Designing a minibinder against a ParB/Sulfiredoxin domain-containing protein

The target is a ParB/Sulfiredoxin domain-containing protein from Anaerolineae.

Target sequence: MLHIAQGKLVRLNSGSQDAEIRAWQAASQLYQRASLQGWFGQIWSALTRQPRHLLNLAETKTNGPAGNCYSLGVQTVPIRQIHGSQGRCADFDRNFCPLQAHTRSRWLRVAAARRLGVALPLVELVQVGDIYFVRDGHHRISVARALGQTEIEAEVRVWQGVN

Starting binder: QENDDDYDDDDDDDDDDDEYDEYEEFNEKIKREFKRSLLRIKELLAGMSPEERPKELPKLFPRLMEKFLKKFERRNQ

Backbone model:
Amino acid sequence: MLHIAQGKLVRLNSGSQDAEIRAWQAASQLYQRASLQGWFGQIWSALTRQPRHLLNLAETKTNGPAGNCYSLGVQTVPIRQIHGSQGRCADFDRNFCPLQAHTRSRWLRVAAARRLGVALPLVELVQVGDIYFVRDGHHRISVARALGQTEIEAEVRVWQGVN
Amino acid sequence: QENDDDYDDDDDDDDDDDEYDEYEEFNEKIKREFKRSLLRIKELLAGMSPEERPKELPKLFPRLMEKFLKKFERRNQ
């Protein structure tokens, strides 16, 4: 109670205080549910030996952004086709469930913003072959998935593989 | 810039080292109960033929997971 009351009171504006409190509470419950799903998924992965980790873009052979790179602009991308990450492979699993406690603060801000109708920036994806990697927007994708979304709007750039 | 501060993936990751989360305590209770139930399922499966055991756990695990997610949802309403 102490941290929730203190933190939420400091961060909430006075103008719509009831709606912001409810949004924060809903975000907290959603986060903990998503975190539990991630924990169950880790056990499932261990029992079945089916990997659930995100692929690391740095380990994928590409020419990078300086090579053969072009933009597809804004695309609607199925979240299930987003298999990797540029920098947060340990923070989220393949279903974008949060795995690490340090994801919580921003995750809650994103989830509360969604509930309050605040527009969020487009996520940024890199496409290499048939696979999408998150360049920016991991928390936004994770929250979208937790809310039951199956697709997400994204700015997509294509990076070509190594010749 | 305000959106960059609030929503960027590399923004401000320093928040949870000291923060108490009452939902985290409930989640730890859920995890303990889930582990106990999983062990009981494994013990029951040990009485099955070796051919059937690997087939039953993949059927039972998702059902157990759903049970505990529903338990979480009821307690947090």

Every structure and outcome here is computed, and none is measured.

1. Our first candidate changes the binder from F to Y at position 34 and N to T at position 76, and predicted binding strength shrinks sharply. Binder F34, in the first helix, rests against target W39, F40 and I43. The candidate docks differently, with Y34 meeting target Q42 and I43, while T76, in the second helix, loses a backbone hydrogen bond to target Q29. A hydroxyl may suit that greasy patch poorly, but either replacement could be responsible. The starting design remains the incumbent.

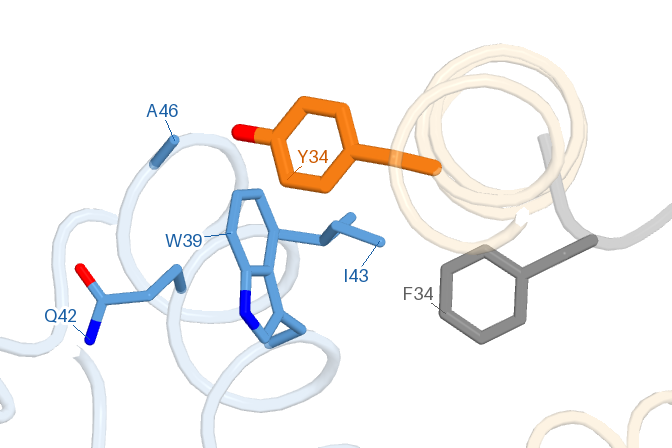
F to Y at position 34 near target W39, Q42 and I43, with the old binder overlaid on the new pose, the old side chain gray, the new one orange and target residues blue. These views use one predicted model apiece and draw its polar contacts as dashes; the discussion ignores those that don't recur across predictions.

2. With D to N at position 21 and K to E at position 35, the complex is predicted to form about as readily. Neutralizing loop residue 21 removes a salt bridge to target R104, while first-helix residue 35 still leans on target W39 despite its reversed charge. The pose shifts, and we keep the incumbent.

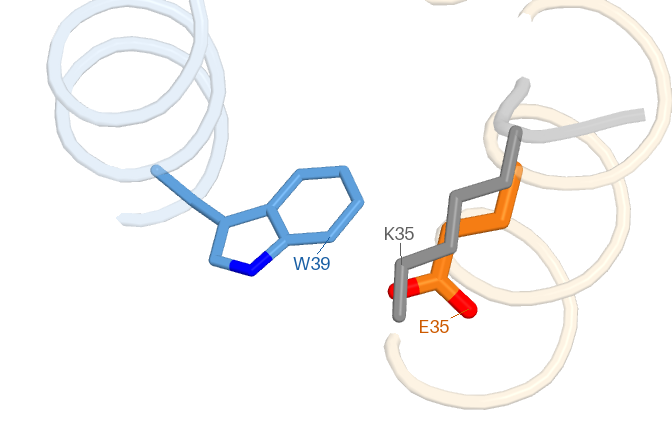
K to E at position 35, beside target W39.

3. Y to D at position 7 with E to I at position 22 is modelled as affinity-neutral. Loop residue 7 goes from grazing target R140 to grazing target R135 and D136. Residue 22, in the first helix, has no lasting partner in either form. Neither replacement is retained.

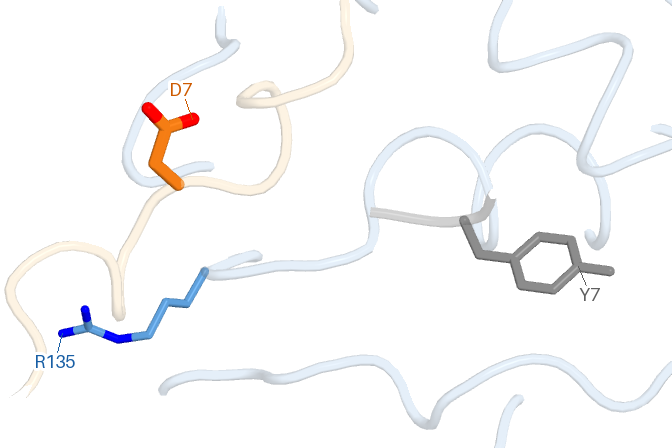
Y to D at position 7, overlaid near target R135.

4. For D to W at position 8 and F to Y at position 34, computed binding strength falls steeply. Loop residue 8 trades a backbone hydrogen bond to target R106 for packing against target R109, V110, A113, L120 and P121. Binder Y34 again loses target W39 and F40, and in the shifted pose binder Y23 leaves target S28, Q29 and Q32. Both steep declines share Y34, making it the likely cause, although it is not isolated. The incumbent stands.

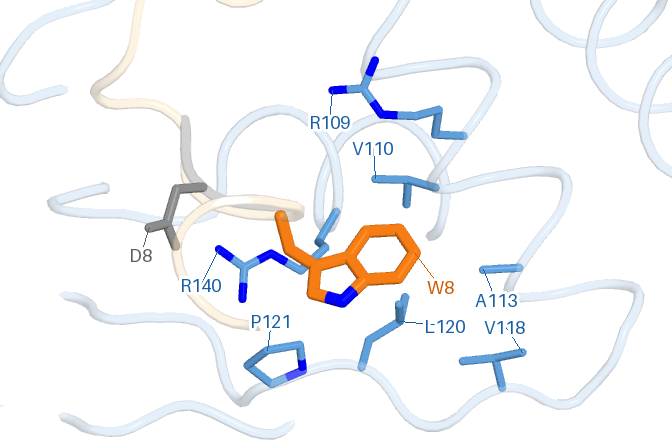
D to W at position 8, among target R109, V110, A113, L120 and P121.

5. If the binder takes Y to D at position 7 and D to E at position 16, its complex is expected to form about as readily. Binder D7 only brushes target R106. Loop residue 16 keeps its charge but loses its salt bridge to target R104, suggesting that this bridge contributes little. The incumbent stays.

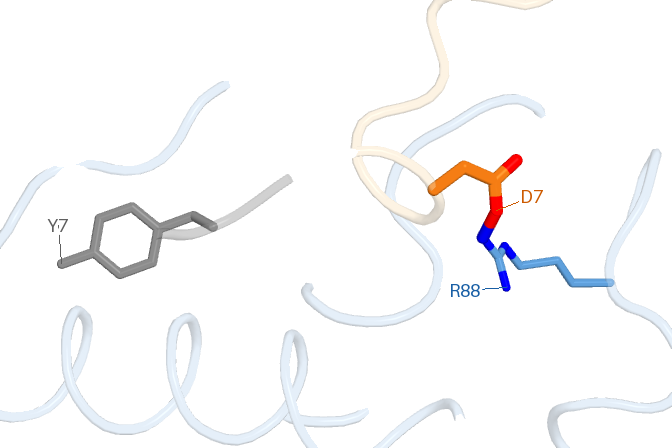
Y to D at position 7, overlaid near target R88.

6. The prediction for D to N at position 16 and E to D at position 19 is affinity-neutral. These loop residues give up a salt bridge to target R104 and contact with target H3, respectively. The binder shifts at no evident cost, and neither replacement is kept.

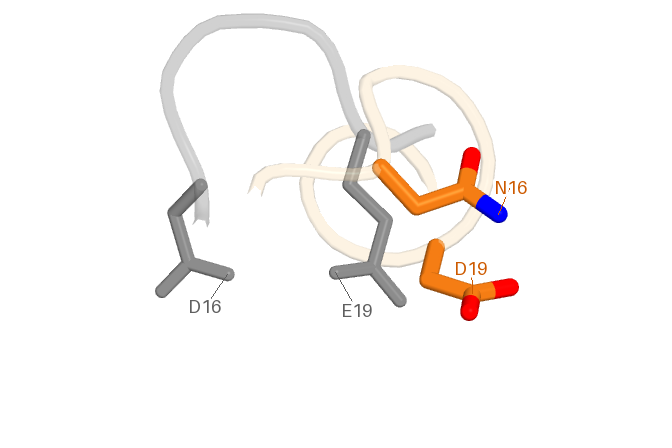
D to N at position 16 and E to D at position 19, overlaid, with no target residue near enough to draw.

7. With D to T at position 9 and D to N at position 21, predicted binding strength persists. Loop residue 9 loses contact with target R88 and a hydrogen bond to target H139, but keeps its backbone bond to target R106. Binder N21, now uncharged, merely skims target R104. We stay with the incumbent.

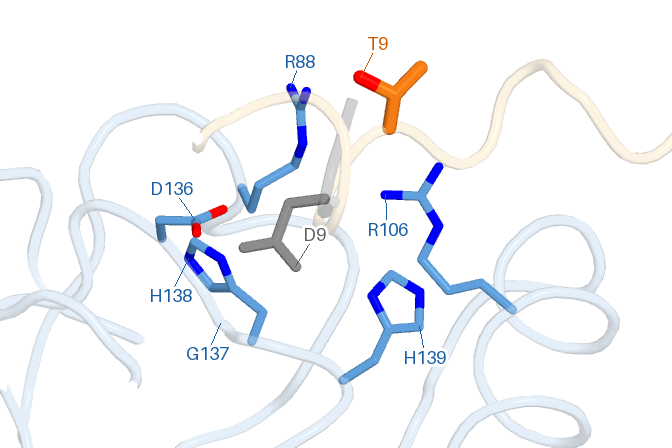
D to T at position 9, near target R88, R106 and H139.

8. After D to E at position 21 and K to R at position 42, the modelled complex forms about as readily. Binder E21 loses the bridge to target R104 as the pose shifts, while R42, in the first helix, settles against target L47, which the lysine only grazed. The effects may be small or may cancel. The incumbent holds.

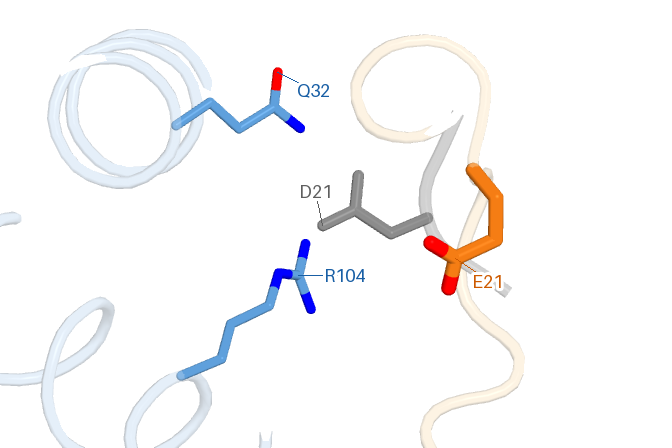
D to E at position 21, with target Q32 and R104.

9. D to Y at position 5 with E to M at position 22 is computed to be affinity-neutral. Neither the loop position nor the helix position engages the target steadily, before or after, so the added hydrophobic surface apparently finds no partner. We set this candidate aside.

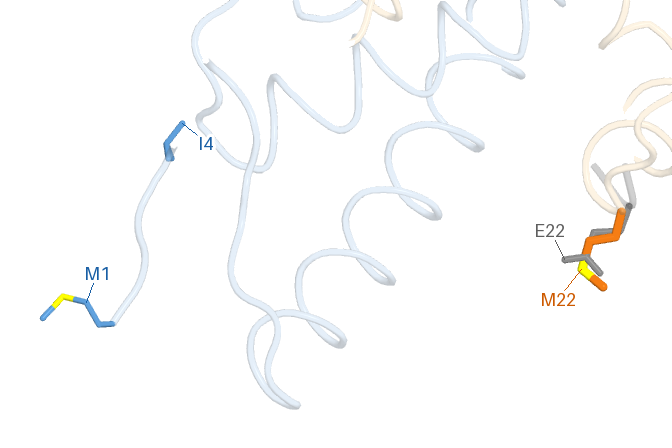
E to M at position 22, with target M1 and I4.

10. For D to N at position 8 and D to N at position 21, expected binding strength holds. Binder N8 removes a negative charge near target D136, but the pose shifts and its backbone bond to target R106 disappears. Binder N21 again lacks the bridge to target R104. Any relief of repulsion brings no net gain, and the incumbent remains.

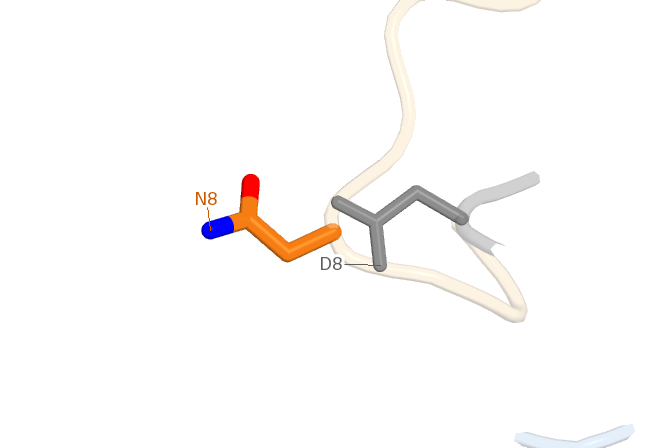
D to N at position 8, overlaid, with no target residue within drawing range.

11. Given D to Y at position 11 and D to E at position 15, the complex is predicted to form about as easily. Binder Y11 has only a glancing contact with target R106, where the aspartate packed, and binder E15 loses the hydrogen bond to target S105. These loop contacts also look dispensable. Neither replacement goes forward.

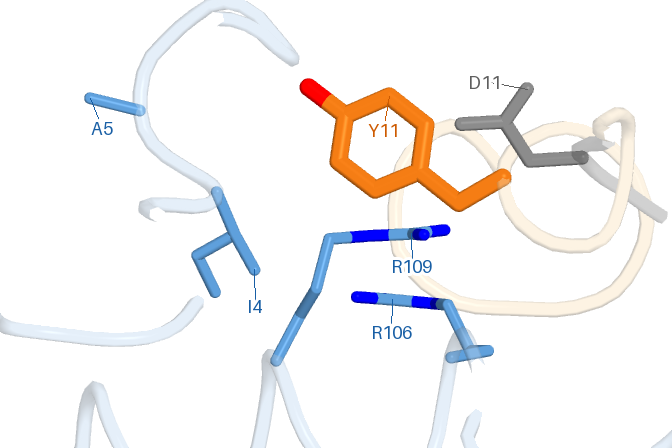
D to Y at position 11, near target I4, A5, R106 and R109.

12. For D to E at position 8 and D to N at position 16, the computed verdict is affinity-neutral. In a shifted pose, binder E8 just brushes target R106 and R140, and binder N16 cannot form the salt bridge to target R104. The starting design is still the incumbent.

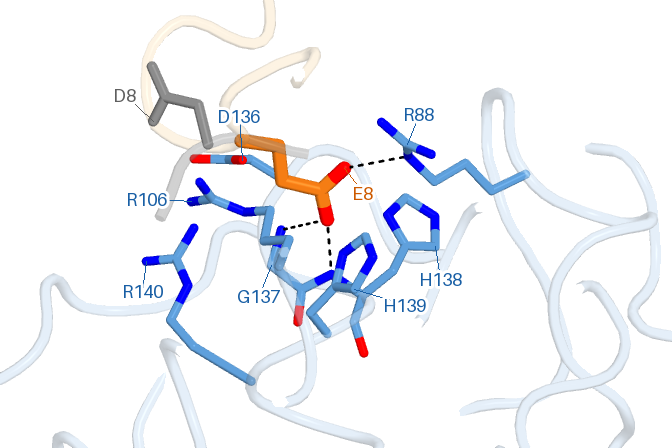
D to E at position 8, near target R106, D136 and R140.

13. For M to Q at position 65 and E to D at position 73, predicted binding strength grows. Both sit in the second helix. Binder Q65, more polar than methionine, still lies against target F40, and the shorter D73 keeps the salt bridge to target R33. The pose shifts, bringing binder L57 onto target W44 and binder L69 onto target R33. The helix may therefore seat better, though we cannot credit either replacement alone. This candidate becomes the incumbent, carrying both forward.

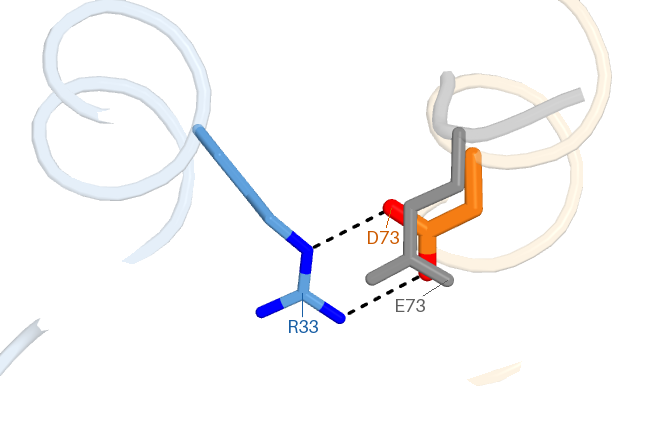
E to D at position 73, beside target R33.

14. If that incumbent undergoes P to A at position 58 and F to L at position 72, its complex is predicted to form more readily. In the second helix, A58 preserves contact with target W44. The smaller L72 keeps target Q32 and R33 but releases Q29 and L36. Target Q32 gains hydrogen bonds with binder N76 and the backbone of binder Y23, plus packing from binder N27. Alanine may steady the helix, or leucine may let its neighbours close around target Q32, but the effects are not separated. Both replacements join the incumbent.

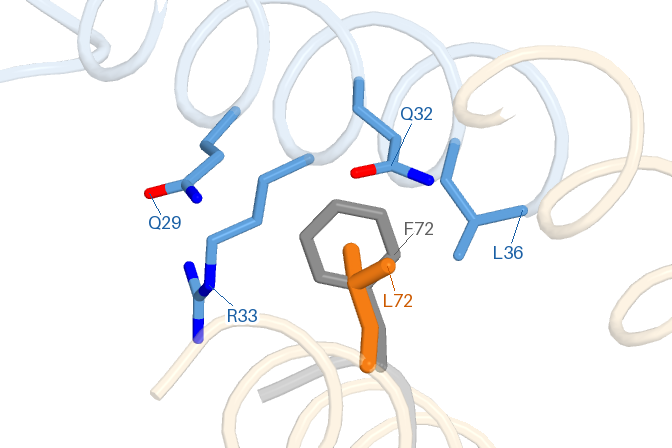
F to L at position 72, among target Q29, Q32, R33 and L36.

15. D to G at position 8 with D to E at position 12 is predicted to be affinity-neutral. Binder G8 keeps the backbone bond to target R106, which needs no side chain, and loop residue 12 remains unengaged. Salt bridges appear from binder D13 to target R106 and from binder E24 to target R104, without evident benefit. The incumbent is unchanged.

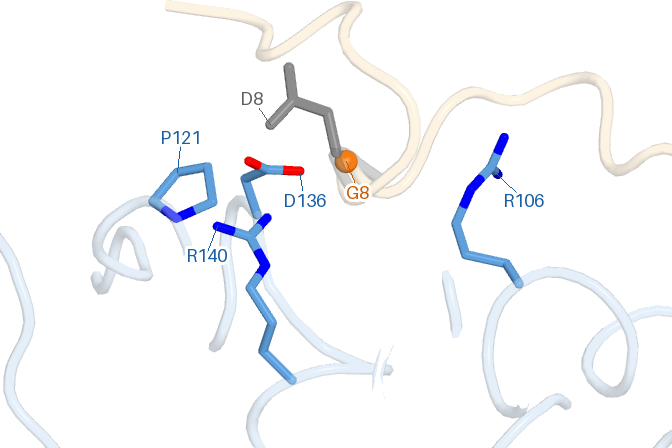
D to G at position 8, near target R106, P121, D136 and R140.

16. With D to Y at position 11 and D to S at position 14, modelled binding strength persists. Loop residue 11 loses its faint contact with target R106, and residue 14 has no steady partner either way. Binder N27 gains a hydrogen bond to target S35, while binder Y7 leaves target R109. We keep the incumbent.

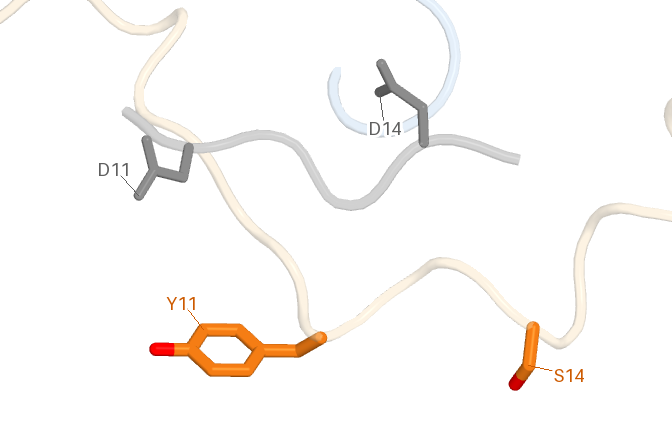
D to Y at position 11 and D to S at position 14, overlaid, with no target residue close enough to show.

The best design overall is candidate 14, combining P to A at position 58, M to Q at position 65, F to L at position 72 and E to D at position 73. Its predicted binding is far better than the starting design's, and its interface is modelled with confidence.

Final binder: QENDDDYDDDDDDDDDDDEYDEYEEFNEKIKREFKRSLLRIKELLAGMSPEERPKELAKLFPRLQEKFLKKLDRRNQ

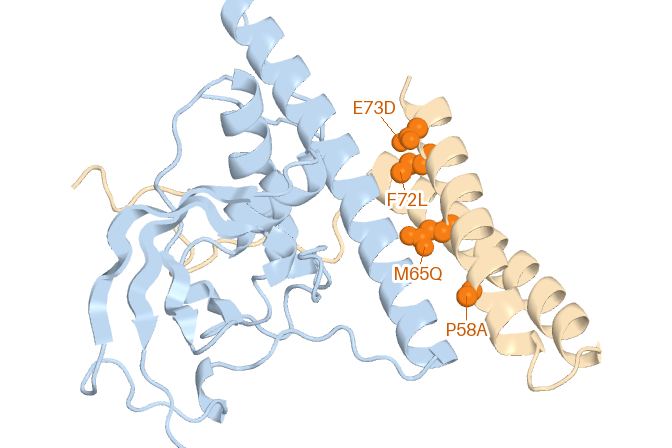
The final complex, with the target pale blue, the binder pale orange and the side chains that differ from the start as orange spheres.

So what does this target want? The predictions favor two helices covering its hydrophobic stretch of L36, W39, F40, I43, W44 and L47. The binder supplies aromatic rings at F34 and F61, aliphatic side chains at I30, L38, L57, A58 and L69, and the carbon stems of K31, K35 and Q65. Most of these were never varied, so their roles are inferred from contacts.

At the polar edge, the predictions favor hydrogen bonds from binder Y23, N27 and N76 to target Q32, and an acid at binder position 73 facing target R33. The gains come in pairs: glutamine at 65 with aspartate at 73, and alanine at 58 with leucine at 72.

They argue against tyrosine at binder position 34, and for caution with its companion replacements, threonine at 76 and tryptophan at 8. They offer little reason to tune the binder's acidic loop, whose contacts with target R104, S105 and R106 come and go without a predicted gain.